# Shaping a nanobody against a MarR-family regulator

The target is a MarR-family DNA-binding transcriptional regulator from Tepidiphilus, possibly a single domain of it: MNTTDHFGVLLHEVARSWRTELDRRLRHLGLSQSQWLVLIKLPEEGLTQTALARKVGIEGSTLVRLLDRLQANGWIERRDVPGDRRAKRVVPTAKAKTLQHEVAVIAQALREQLLAGIDPARVAIAAEVLSQLRQKLENLHD

The starting binder is a 114-residue nanobody: QVQLVESGGGLVQVGGSLRLSCVVSGSISDSDSMGWYRQAPGKRREMVADILWLDYKVYAGSVKGRFTISRDNAKKTSYLQMNNVKPEDTGVYYCRLFDGTAYWGQGTQVTVSS

Modelled complex:
């Protein structure tokens, strides 16, 4: 196999498998992948539903359903935006802030396990290549 | 609207140090990426350093060991510590925020003189 010819396929497979393993390790939190992804994107001061949908990369109607479940289970609150009665600001609860920390700890542990035994210098080169690819992709739509 | 404002640029002697700061107006989360890019006249903008979710740091090979990126999410600020600067470090330095969309500052000039 010529790895240069299949770089994009391998990148996709690694990213998907990594995400799947992280989700498996987070299953005890009782949240779907979609739910914990919303929570880790949510800043302390909150975001409007529109801004959060854009940040997560999902449609507004899909986000509303996720937020209904998250609110019902005590992960978020919705608050009125001063001066705009039609806008709602989504704010994480203390429970959600604890979860954000737990997700970070588990994600760090998985990263350490996966990178163990791989030369850090080679990992750094790979990360630089990935950053260059990200920039090239961004420039395609300028 | 998200806006980024860089500061700390200026004139610095070869071998010297300079610290750049970038303040973000708007909301950021720990999962957002922040970074610094630079552009010399007639060249493409290049990545200098990124700090990703979980504080993973990525550096361009040309600055590794000399520059350090950090952030303080409570202050919505990223920092680029530039040590042992070289003439090739001269350029306009841009702050970057990525949350699924890339946001850029207006840039701050760094000039390395002998």
């Amino acid at each position: 196999m010529n790895t240069t010819d299949h770089f994009g396929v391998l990148l996709h497979e690694v990213a998907r498998s990594w995400r799947t393993e992280l989700d498996r390790r987070l299953r005890h939190l009782g949240l779907s992948q979609s739910q914990w992804l919303v929570l880790i994107k949510l800043p302390e001061e909150g975001l409007t539903q529109t801004a959060l949908a854009r940040k997560v990369g999902i449609e507004g109607s899909t986000l509303v359903r996720l937020l209904d479940r998250l609110q019902a289970n005590g992960w978020i609150e919705r608050r009125d935006v001063p001066g705009d009665r039609r806008a709602k600001r989504v704010v994480p609860t203390a429970k959600a802030k604890t979860l954000q920390h737990e997700v970070a700890v588990i994600a760090q542990a998985l990263r350490e396990q996966l990178l163990a035994g791989i030369d850090p210098a080679r990992v750094a080169i790979a990360a630089e290549v990935l950053s260059q690819l990200r920039q090239k992709l961004e420039n395609l739509h300028d | 609207q998200v806006q980024l404002v860089e500061s700390g640029g200026g004139l610095v002697q070869v071998g010297g140090s300079l610290r750049l700061s970038c303040v973000v107006s708007g909301s950021i989360s720990d999962s957002d990426s922040m970074g610094w890019y630079r552009q010399a006249p007639g060249k493409r903008r290049e990545m200098v350093a990124d700090i990703l979710w979980l504080d993973y740091k990525v550096y361009a090979g040309s600055v590794k060991g000399r520059f350090t990126i950090s952030r303080d999410n409570a202050k919505k600020t990223s920092y680029l510590q530039m040590n042992n600067v070289k003439p090739e470090d001269t350029g306009v330095y841009y702050c970057r925020l990525f949350d699924g969309t890339a946001y850029w500052g207006q840039g701050t000039q760094v000039t390395v003189s002998s």

## The site

Residues are numbered sequentially along each chain, without an antibody scheme. Nothing here is measured: structures and binding effects alike are computed predictions.

The nanobody's CDR1 lies along the target's I40 and K41 and the loop carrying P43 and E45, and its D32 forms a salt bridge with target K55. In CDR2, W53 and L54 cover a hydrophobic helical patch around target V103, A104 and A107. On another helix, target R134 pairs with binder D50, and target E138 with R96 of CDR3. Each round modifies the working design, the best so far, and is judged against it.

## CDR1 and the target's loop

Round 1 is S27K+L54W, and given these changes the model expects greatly diminished binding. Binder S27 hydrogen-bonds to target E45. The lysine bonds to the backbone of target G46 instead, but brings its positive charge near target R89. In CDR2, W54 reaches target L22, I40 and V103, while binder W53 loses V103 and A107. Repulsion, crowding between the tryptophans, or both could be responsible.

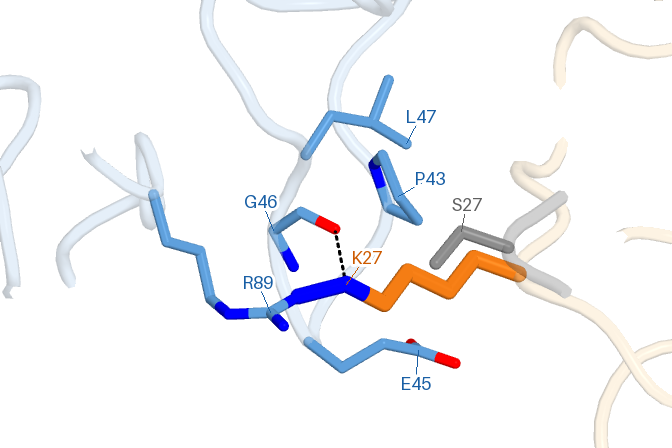
S27K near target P43, E45, G46 and R89, with the old side chain gray, the new one orange and target residues blue. Throughout, dashed lines are the polar contacts of just the one model drawn; the text goes by what most predictions agree on, which may be fewer bonds.

Round 2, S27G+L52F, should bind less tightly than the working design. Glycine gives up the serine's hydrogen bond and only grazes the loop, while F52, like the leucine before it, hardly meets target R134. Binder G61 also loses its backbone bond to target E128. The larger ring seems to offer nothing in return.

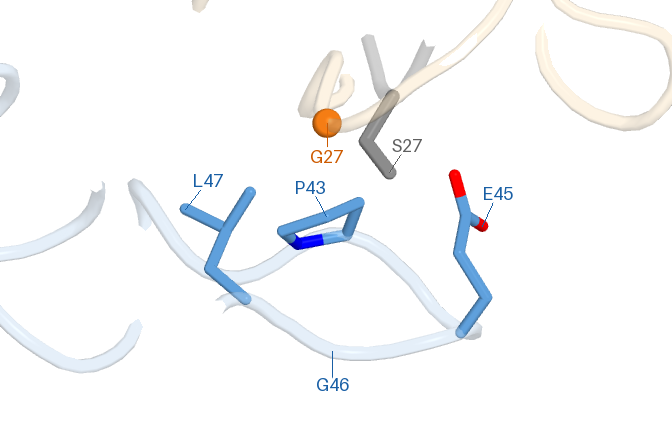
S27G beside target P43, E45, G46 and L47.

In round 3, the model suggests that D32W leaves affinity far lower. The aspartate's salt bridge to target K55 is no longer possible, and the variant cannot be placed reliably. Either the missing charge or the bulky indole might explain it.

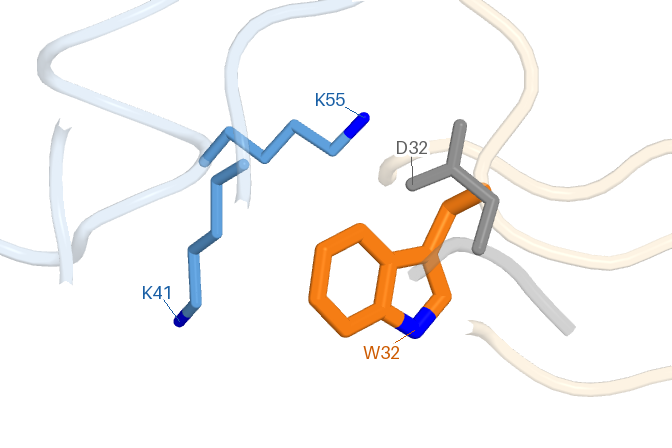
D32W with target K41 and K55.

## CDR2 and CDR3 against the helices

For round 4, L54Y+Y56W+R96K+D99Q, binding probably deteriorates. W56 still lies against target R111, and K96 keeps the bridge to target E138. However, Y54 drops target Q108, and neutral Q99 only brushes target K55, where the aspartate sat snugly. Binder W53 again loses target V103 and A107, which hints that an aromatic at 54 displaces its neighbour.

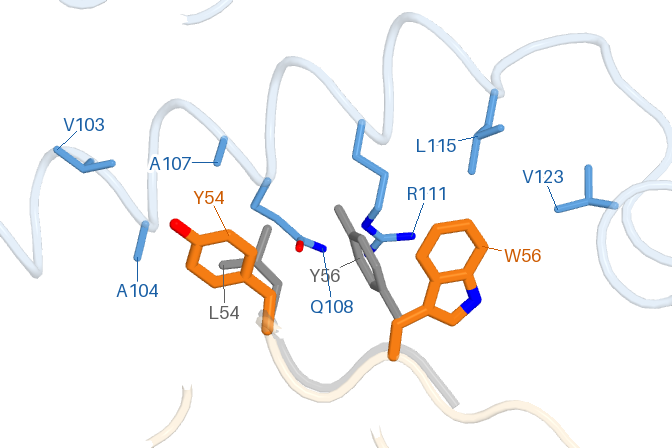
L54Y and Y56W near target V103, A104, A107, Q108 and R111.

Round 5 brings S31I+Y56E+D99Y+A102Y, and the predicted effect is strongly unfavorable. Originally, binder S31 bonds to the backbone of target I40, Y56 rests on target R111, D99 rests on target K55, and A102 is peripheral. The variant has no dependable pose, so we cannot tell which change does the damage.

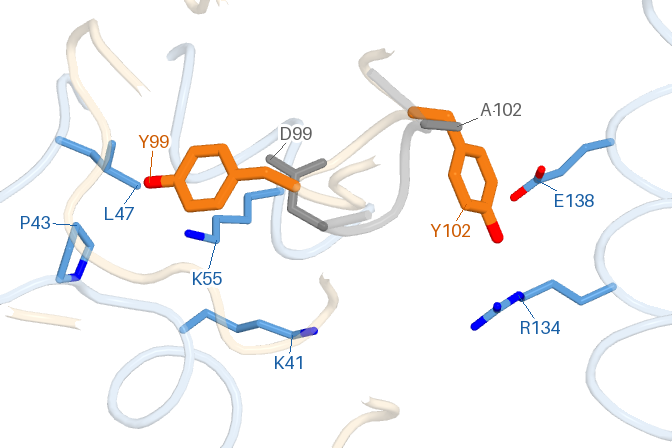
D99Y and A102Y, laid onto the earlier design's pose, with target K55, R134 and E138.

## CDR1 and CDR2, from the loop to R134

With S27G+D32N+L52V+V58T in round 6, predicted binding comes out much weaker. The set removes the hydroxyl that bonds to target E45 and the charge facing target K55, shortens the marginal L52, and puts a polar group against target A127. The model finds no convincing arrangement for the complex.

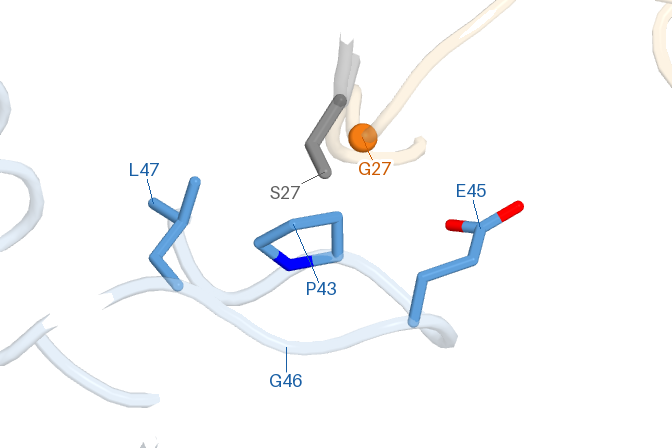
S27G with target P43, E45, G46 and L47.

Given D32N alone in round 7, the model expects sharply diminished binding. Again the pose is uncertain. Asparagine is nearly the same size and shape as aspartate, so the likely cause is the loss of negative charge opposite target K55. That loss could suffice to explain round 6.

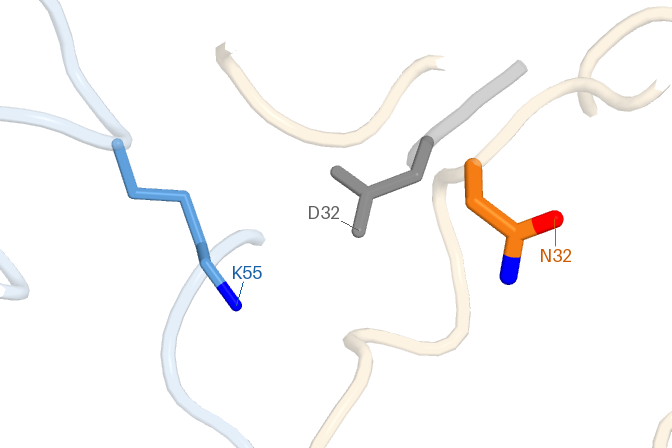
D32N and target K55.

Round 8, S27N, should bind about as well as the working design. Asparagine keeps the packing on target P43 and E45 and exchanges the hydrogen bond to E45 for one to the backbone of G46. It looks like an even trade, and serine stays.

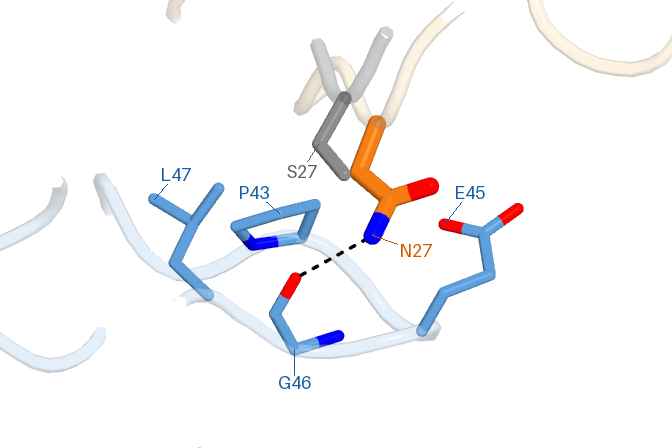
S27N alongside target P43, E45 and G46.

In round 9, the model suggests that D50G+Y59E leaves affinity far lower. Glycine removes the salt bridge to target R134, and the glutamate puts an acid where tyrosine skims the acidic target E128. Both are plausible penalties, but without a trustworthy pose this remains inference.

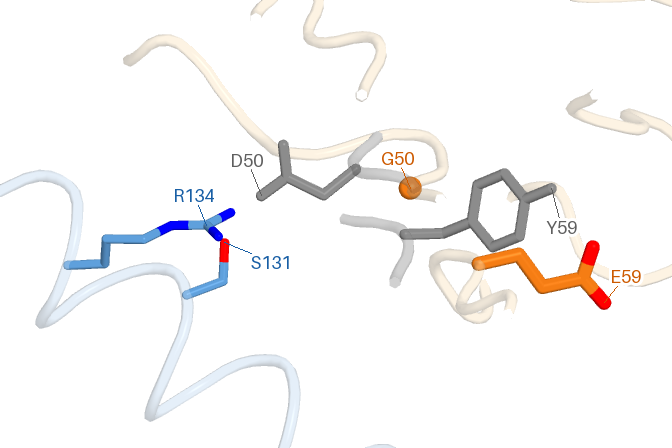
D50G and Y59E with target S131 and R134.

For round 10, L54P+Y56F, binding probably deteriorates. Leucine spans target A104, A107 and Q108, whereas proline reaches only A104. F56 keeps target R111 and adds A127, and binder W53 picks up target A104, but these gains apparently do not compensate. Proline may also constrain CDR2 awkwardly.

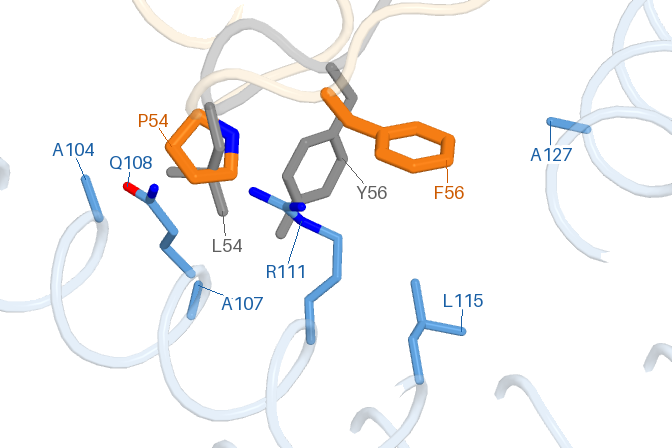
L54P and Y56F near target A104, A107, Q108, R111 and A127.

Round 11 combines S27G+D50E+Y56I+V58T, with a strongly unfavorable predicted effect. E50 retains the bridge to target R134 and I56 still meets target R111, but G27 loses its hold on the loop and T58 leaves target A127. Binder framework residues Y37 and R45 also lose contacts with target Q135. The longer acid may shift that helix's fit, though no change is isolated here.

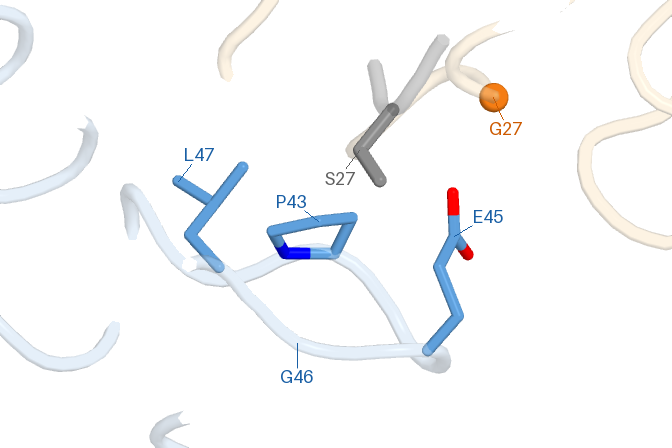
S27G next to target P43, E45, G46 and L47.

## The CDR3 edge and the length of CDR1

With A102E in round 12, computed binding comes out weaker. Alanine scarcely touches target E138. Glutamate is long enough to pack against it, but this brings two negative charges together, and repulsion probably outweighs the added contact.

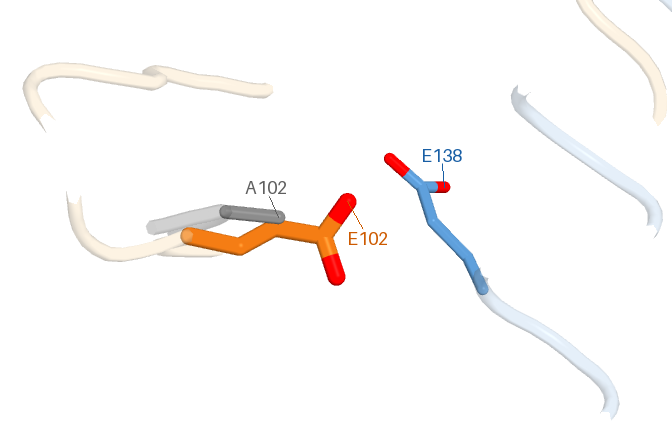
A102E beside target E138.

Given S27E in round 13, the model expects improved binding. The side chain leaves target P43 and E45 to form a salt bridge with R89, bond to the backbone of T48 and pack on L47 and A51, while its own backbone bonds to target K55. Elsewhere, binder F98 gains packing on target R134 and E138, and binder S31 loses its bond to target I40. Charge complementarity with R89 would fit both this result and the lysine of round 1. S27E enters the working design.

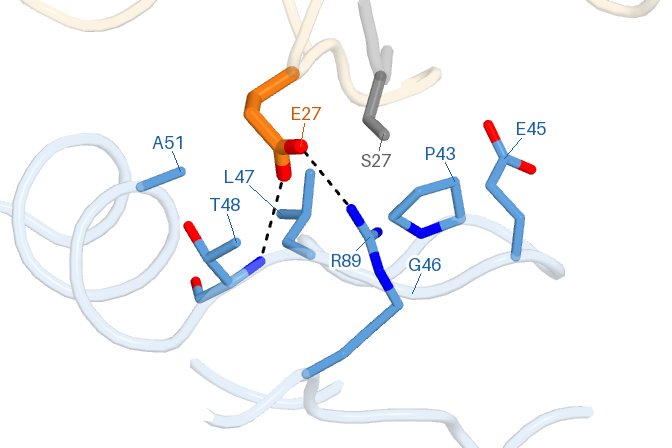
S27E among target P43, E45, L47, T48, A51 and R89.

Round 14, D30L, should bind much less tightly than the new working design. Neither aspartate nor leucine holds a steady target contact here. The visible cost lies at binder E27, which loses target T48, A51 and K55, suggesting that position 30 influences how CDR1 sits.

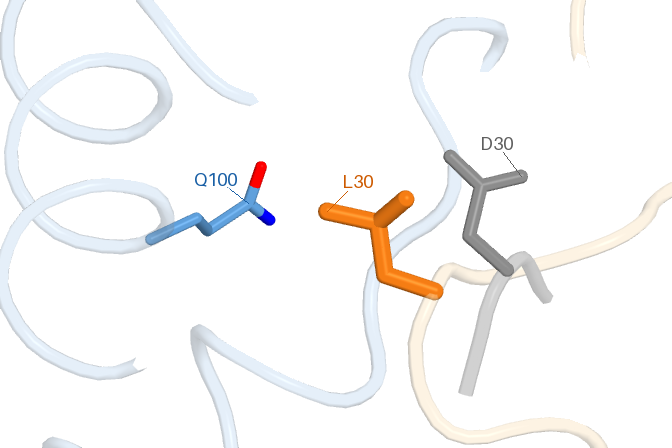
D30L with target Q100.

In round 15, the model suggests that S31T+F98Y leaves affinity higher than before. Serine by now only grazes target I40 and K41. Threonine, with its extra methyl, packs on both and hydrogen-bonds to K41. Y98 covers target R134 and E138 as phenylalanine did. The contacts point toward T31, but the changes are not tested separately, and both are carried forward.

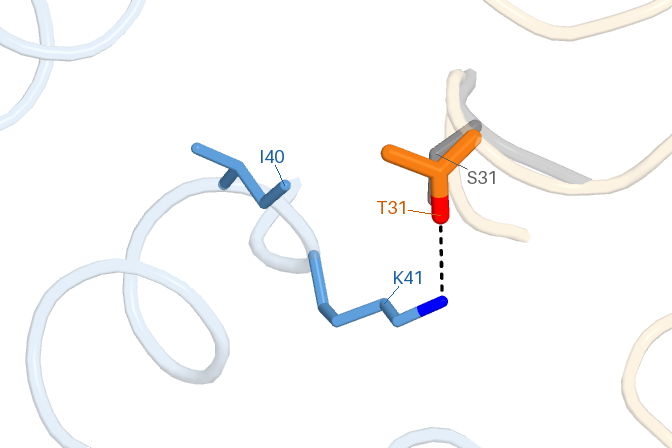
S31T against target I40 and K41.

For round 16, I28L+D30L+S33T+V58I, binding probably improves. Where D30 has no stable partner, L30 now packs on target K41, L42 and P43 and makes a backbone-to-backbone hydrogen bond with K41, although binder S29 loses its own bond there. L28 remains marginal, T33 has no lasting contact, and I58 swaps packing on target A127 for a light touch on S131.

The contrast with round 14 is instructive. The same leucine now has T31 beside it and L28 and T33 nearby, and these may let CDR1 present it to the target. Which neighbour matters is unresolved. All four changes join the working design.

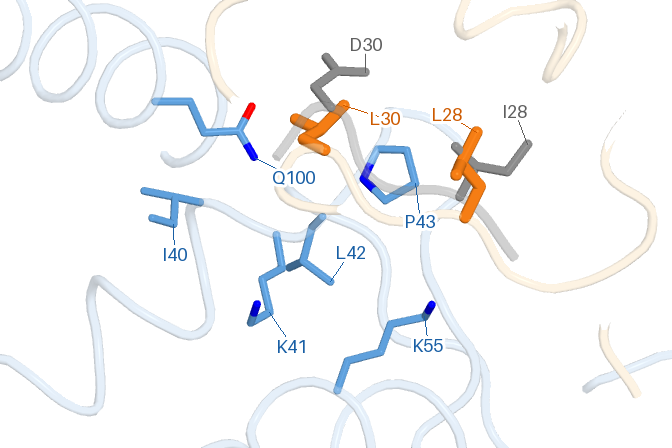
D30L and I28L near target K41, L42, P43 and K55.

Round 17 is D32T, and its predicted effect is strongly unfavorable. Threonine loses the bridge to target K55 and finds no other partner. In CDR3, D99 also loses a salt bridge and Y103 a hydrogen bond, both to target R54. D32 thus appears to steady a wider polar network.

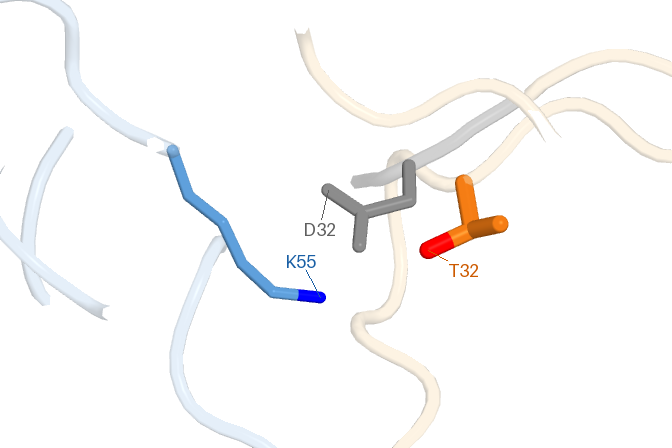
D32T and target K55.

With L28V+L30D+D32S+I58N in round 18, predicted binding comes out much weaker. Positions 28 and 58 have only light contacts to lose, but the set also removes the leucine packed on target K41 to P43 and the acid paired with target K55. No reliable pose emerges. As in every other replacement of D32, the lost charge is a likely contributor.

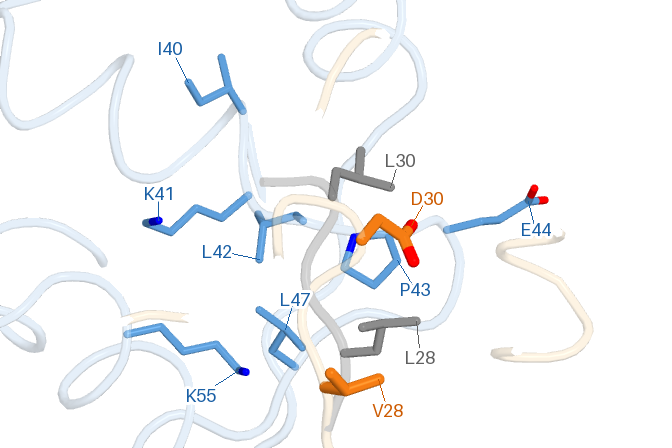
L30D and L28V, laid onto the earlier design's pose, with target K41, L42, P43, L47 and K55.

## What the target asks of a binder

The best design is that of round 16, carrying S27E+I28L+D30L+S31T+S33T+V58I+F98Y. It is predicted to bind far better than the start, and its interface is modelled with confidence.

Its sequence is: QVQLVESGGGLVQVGGSLRLSCVVSGELSLTDTMGWYRQAPGKRREMVADILWLDYKIYAGSVKGRFTISRDNAKKTSYLQMNNVKPEDTGVYYCRLYDGTAYWGQGTQVTVSS

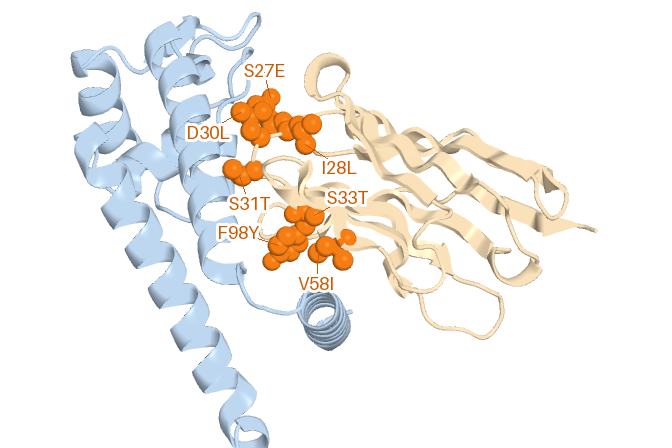
The final complex, with the target pale blue, the binder pale orange and side chains that differ from the start as orange spheres.

Above all, the predictions favor acids facing the target's basic residues. The clearest cases are binder D32 at target K55 and binder E27 at target R89, each supported by single changes. Binder D50 at target R134 and D99 at target R54 and K55 fit the pattern, though they are only varied in combination. Binder R96 supplies the opposite pairing with target E138, and Y103 adds a hydrogen bond to target R54.

Along target I40 to P43, the predictions favor threonine at binder position 31 and leucine at 30, the latter only in the remodelled CDR1. The hydrophobic patch at target I40, V103, A104 and A107 suits binder W53 with a medium-sized aliphatic neighbour, L54.

The models argue against neutralizing binder position 32 or placing an acid at 102, beside target E138. Less certainly, since these occur only with other changes, they disfavor lysine or glycine at binder position 27 and an aromatic or proline at 54.